# Reading a minibinder's interface with a DUF4123 protein

A lone tryptophan sits on one helix of the binding site, in the company of leucines, isoleucines, glutamines and arginines. The target is a DUF4123 domain-containing protein from Photorhabdus, and its partner is a 63-residue minibinder. Every structure and every shift in binding described here is computed rather than measured.

Target sequence: MTEIETQINYDFSPDMINQQKVCLLTDLNTVFNQHNGQGLLMVDTAVFLDRRQEEWFPKAVLNHQPAAIPTQINHPRYASRYSPWLIPLDINRSEDAELLVLSVTQALQEADPAELITGRGRMVCGWLFSTSPVPVIAQHISMTAVQKLSSVQEIMLRFYDPAVNNAIWPILDSWQRSRLLGPLTDWLSG

Starting binder: MLYVRVYEFDDFVIIEFENDEGKPVFLMFPLDKPTVWLLSKEEAEEILEEFPPKSDTYRFEFQ

Folding the sequences together gives this model.
């Protein structure tokens, strides 16, 4: 089982951004090929909806007309329409390979410290791989995002946000990491 | 093992835990927006001193 590879400390000069993009794409292509060219792009729908009118990446996703499968996070203070989407990609298809590249570009831009201080959130949550059907993965994400603290208290943990994942992943034990991944064999993020 | 202290407010929740260097990390989750803020220790202490909330320590089980 490949552990979640959370966000690396990126140098955001133009030359280093290009190098980081090549490195991340190389890693992603390796894992996609291990899964017959197939994987899932995960998009934070709440951030996506807030930005779709003015930003290039939401327009690119919509123009791609993906067969997006929504997750269904069930928390009383979290609108279900904000649950992340899973977008199946097959990189043997040129349009999907192009969207993969665009998603890497977006993910690296969102990791820029100047962007992080705006509090606008990260639209690209990462790339997921599994031998399980997509609805099983969607259900896993939906259930894992809601953490029960007591019989009467639940919180929404946005564990799929790369900023959150980077903060918590290093302190999880092997049991917690296994449960967080569930049916996933690989989870890469920018 | 991830153990957190949870501070619940009217408009947001703060969770606190120790990173692998033993330093506190504070994440704030606004209840009306799907965003997260990484608070400095100083920012979190200012909030917690002004509005001392109920808190408890929990273990996330991811189920």

Each design is built from, and compared with, the best one so far, called the reference. Changes are always in the binder.

## The tail and fourth strand

The binder's last residue, Q63, rests against target R179. With Q63N, is binding tightened or loosened?

Tightened, by the look of the prediction, and this design becomes the reference. N63 hydrogen-bonds to target H140 and makes a backbone hydrogen bond with R179. Shortening the side chain by one carbon may place its amide better.

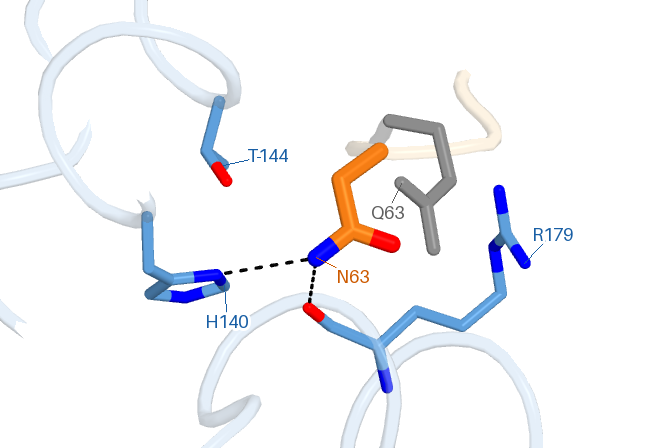
Q63N beside target H140, T144 and R179, with the old side chain gray, the new one orange and target residues blue. Dashes in these pictures mark polar contacts in a single prediction; the text follows the consensus of the predictions, so the two can differ.

Binder Y58, on the fourth strand, lies against target L149. Is binding diminished in the Y58A variant?

Yes, predicted binding is diminished. No reliable pose emerges, but alanine is probably too small to cover the leucine as a ring does.

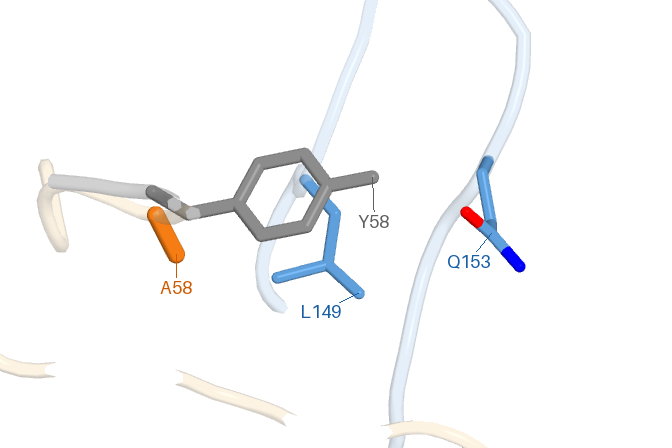
Y58A with target L149 and Q153.

## The loops and fourth strand

Binder loop residue V36 touches target V164, and Y58 meets target L149. In the binder's tail, F60 contacts target Q147 and I155, with a backbone hydrogen bond to Q176. V36L, Y58N and F60H together: keep or toss?

Toss; predicted binding worsens sharply, and the pose is uncertain. Making two aromatic positions more polar plausibly costs hydrophobic contact, though no single change can be blamed.

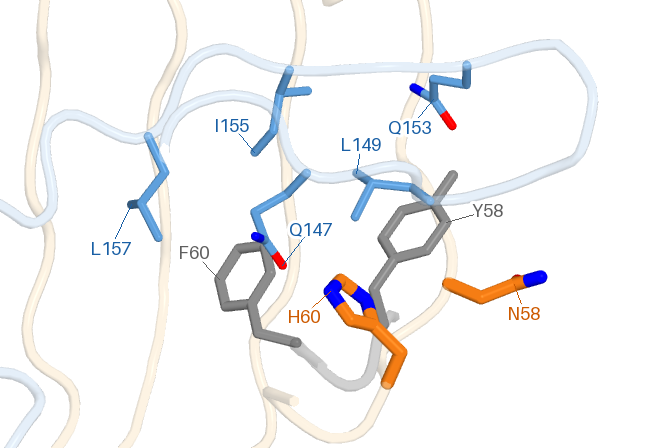
F60H and Y58N, overlaid on the reference pose, near target Q147, L149 and I155.

Binder loop residue W37 touches target T118 and G119, while fourth-strand Y58 and R59 lean on target L149 and W175, respectively. Do W37I, Y58D and R59E make the binder stick better?

No, modelled binding is much worse, with no dependable pose. The lost rings and the added negative charge near hydrophobic side chains are both suspects.

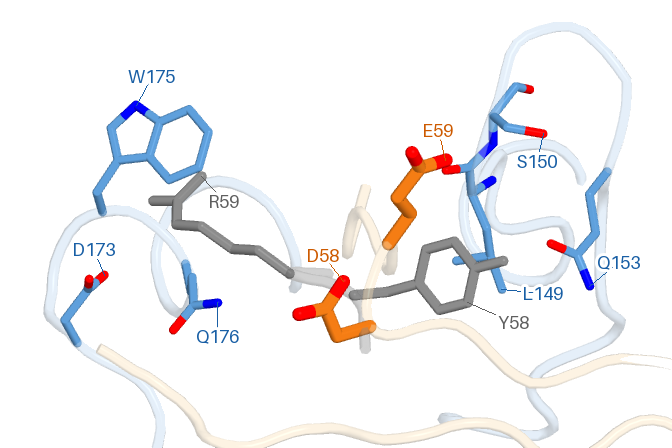
R59E and Y58D, overlaid on the reference pose, near target L149, D173 and W175.

## The pocket around the tail

Binder F62 nestles among target T144, L157, I168, L172, Q176, R179 and L180, with a backbone hydrogen bond to Q147. Does F62N tighten or loosen binding?

It loosens it greatly in the prediction. The new contacts are unresolved, but a small polar amide seems a poor filling for a leucine-rich pocket.

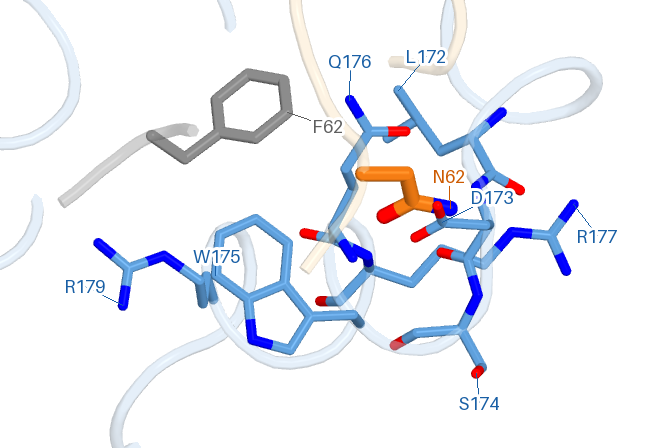
F62N, overlaid on the reference pose, near target L172, Q176 and R179.

F62I replaces the ring in that same pocket with a branched hydrocarbon. Is binding diminished in this variant?

Yes, computed binding is severely diminished, again without a trustworthy pose. Being hydrophobic is apparently insufficient; the pocket may need phenylalanine's reach and flat shape.

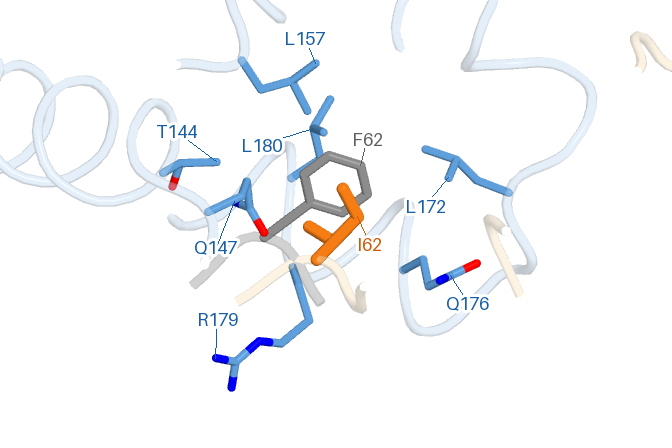
F62I among target L157, L172, R179 and L180.

## The central loop, sheet and tail

Binder L31, in the loop after the third strand, touches target R77. L31M: keep or toss, binding-wise?

Either. Predicted binding is about the same, so the reference retains leucine. M31 also touches R77, suggesting that these similarly sized side chains do the same job.

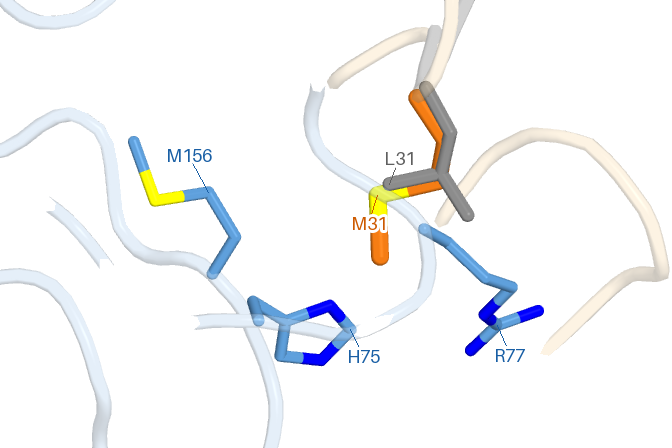
L31M with target H75, R77 and M156.

On the binder's second strand, F17 covers target helix residues A167, I168 and I171. In your view, does F17I make the binder stick better?

No, it makes predicted binding worse. There is no firm pose to inspect, but the shorter isoleucine probably spans less of this hydrophobic patch.

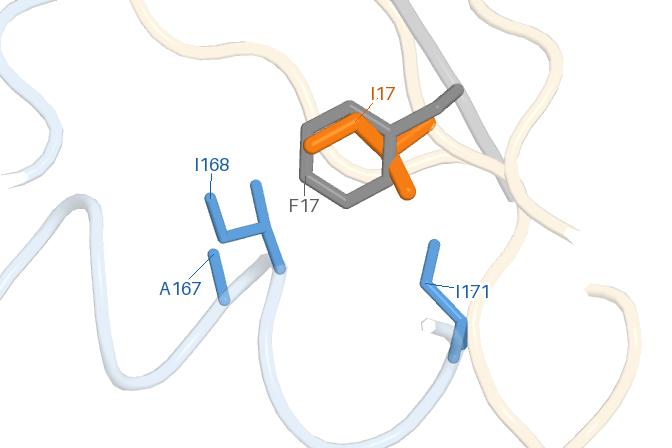
F17I with target A167, I168 and I171.

Binder L27, on the third strand, meets target V164; binder R59 rests on target W175, and F62 fills its pocket. With L27Y, R59I and F62N, is binding tightened or loosened?

Greatly loosened, the prediction suggests, and the binder's placement is unclear. F62N alone causes a large drop and could explain this one, so we learn little about its companions.

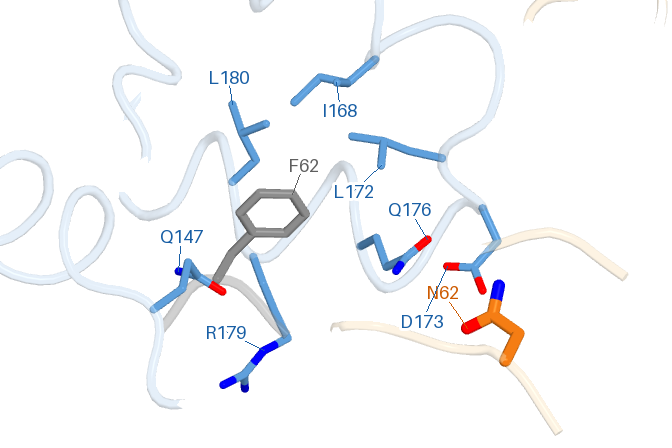
F62N, overlaid on the reference pose, near target I168, L172 and L180.

Y58M swaps the binder ring lying on target L149 for a flexible hydrophobic chain. Is binding diminished?

Yes, modelled binding falls, and the contacts cannot be assigned reliably. Since alanine also loses ground, tyrosine's ring or hydroxyl may matter; in the starting design, Y58 also hydrogen-bonds to target Q153.

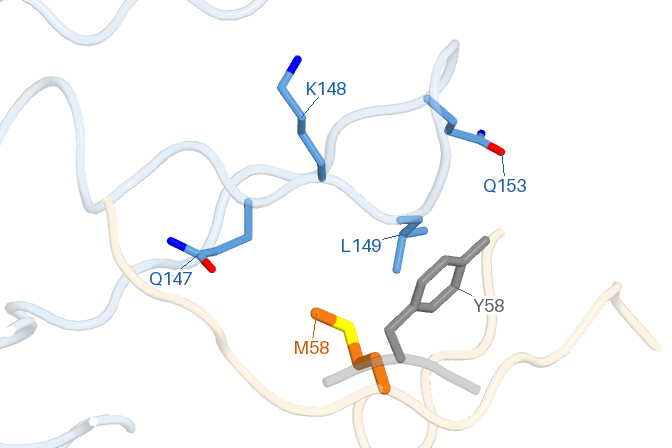
Y58M with target Q147, K148, L149 and Q153.

Back in the central loop, binder L31 still lies against target R77. L31F: keep or toss?

Keep; predicted binding improves, and the reference now carries Q63N and L31F. F31 stays against R77, although binder T35 loses contact with target G119 and R120. An aromatic face can interact favorably with arginine's positive charge, which may explain why phenylalanine helps where methionine does not.

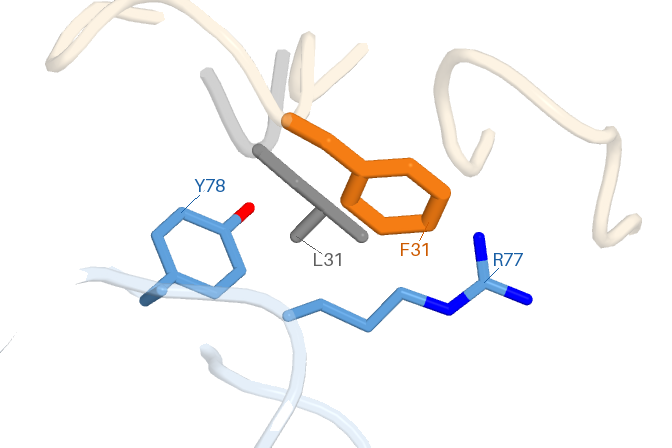
L31F with target R77 and Y78.

In this reference, binder F62 occupies the same pocket, with backbone hydrogen bonds to target Q147 and R179. Does F62I make the binder stick better in this setting?

No, predicted binding is again far worse, with no settled pose. The gain at position 31 evidently cannot make up for losing this ring.

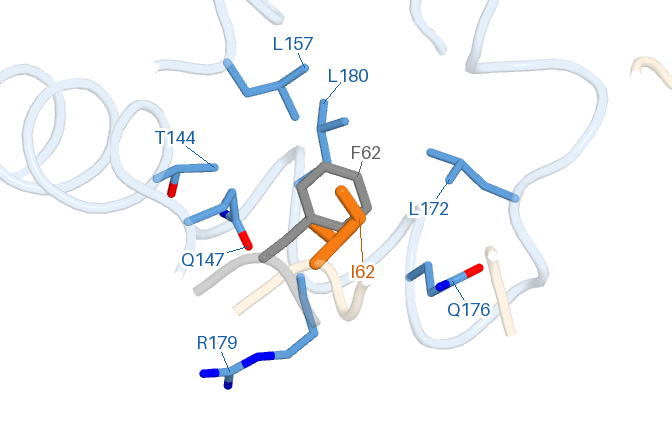
F62I with target Q147, L157, L172 and R179.

## Across the strands to the tail

Binder E8, on the first strand, forms a salt bridge with target R77 and a hydrogen bond with Q153. Binder F17 covers target A167, I168 and I171, and neighboring E18 just grazes I171. With E8L, F17L and E18D, is binding tightened or loosened?

Loosened, according to the model. L8 trades the polar bonds for contact with target L149 and Q153, L17 reaches only I171, and D18 still grazes it. Binder W37 gains contact with target T118, and Y58 with target Q147 and K148, while binder M1 and L2 lose contacts. The missing salt bridge and reduced helix coverage are likely causes, but cannot be separated here.

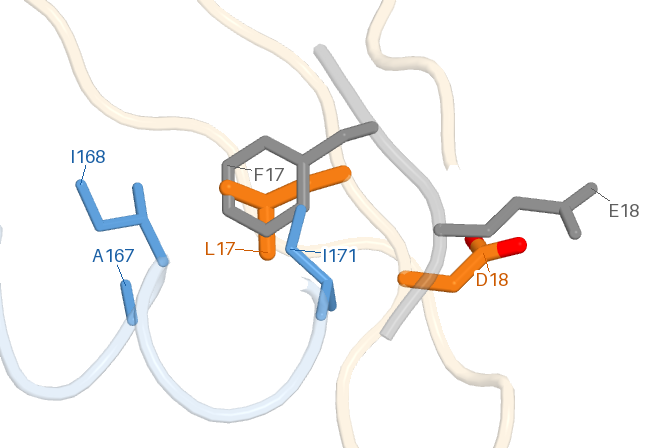
F17L and E18D with target A167, I168 and I171.

E8R reverses the charge of the binder residue that bonds to target R77 and Q153. Is binding diminished in this variant?

Yes, computed binding is diminished. R8 only brushes Q153, and binder Y58 loses its hydrogen bond to that residue. Binder F60 and F62 also slip from target L149 and I168, respectively. Repulsion from R77 may be unsettling the wider interface.

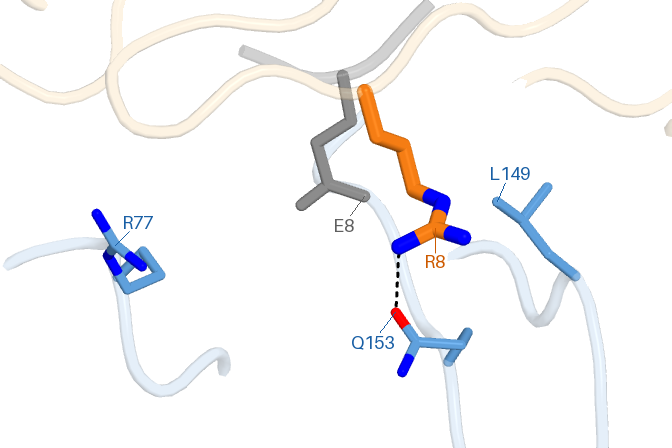
E8R with target R77, L149 and Q153.

Binder E18 skims target I171, and binder L27 touches target V164. In the tail, F60 contacts target Q147, L149, I155 and L157, with a backbone hydrogen bond to Q176. E18K, L27M and F60W: keep or toss?

Keep; predicted binding improves, and all three join the reference. K18 remains peripheral, M27 reaches target A167 as well as V164, and W60 hydrogen-bonds to target Q147 while lying on L149 and L157. Binder V4, I15 and Y58 gain contact with target L149, I155 and S150, respectively, while binder M1 and L2 lose contacts. Methionine's reach and tryptophan's larger ring, with its hydrogen-bond donor, could both help, but neither is tested alone.

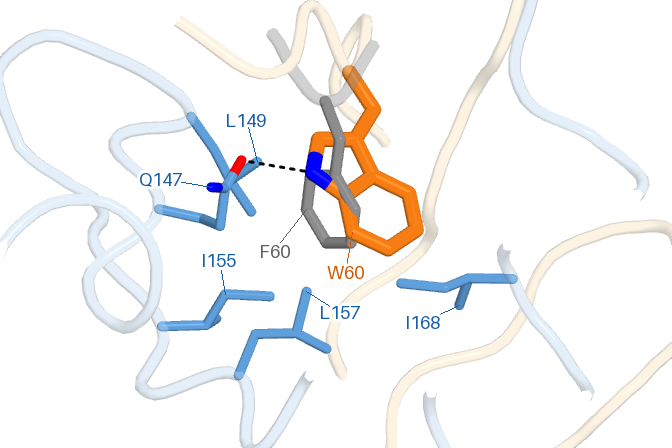
F60W with target Q147, L149, I155 and L157.

## The whole interface

The best design carries E18K, L27M, L31F, F60W and Q63N. It is predicted to bind far better than the start, and its interface is modelled with confidence.

Final binder: MLYVRVYEFDDFVIIEFKNDEGKPVFMMFPFDKPTVWLLSKEEAEEILEEFPPKSDTYRWEFN

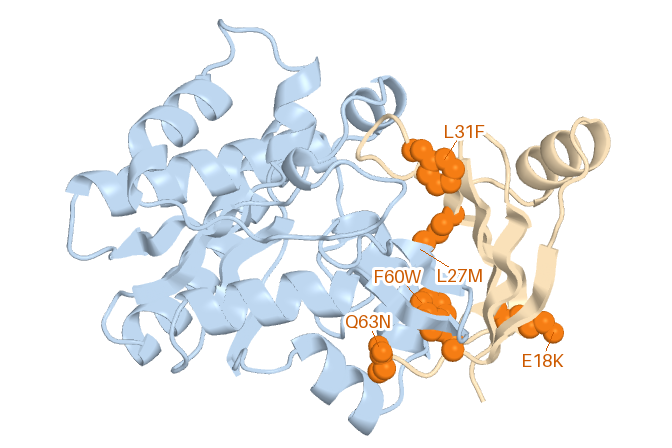
The final complex, with the target pale blue, the binder pale orange and side chains that differ from the start as orange spheres.

The predictions favor aromatic binder residues on this target's hydrophobic patches: above all F62 in the pocket lined by target L157, I168 and L172, then F17 on the helix bearing target I171, and Y58 over target L149. They also favor phenylalanine at binder position 31 beside target R77, glutamate at 8 near target Q153, and asparagine at 63 by target R179. Binder W60, M27 and K18 are supported only as a set. The changes to avoid, on this computed evidence, are replacing the rings at 17, 58 or 62 with smaller side chains, even hydrophobic ones, and putting a positive charge at 8.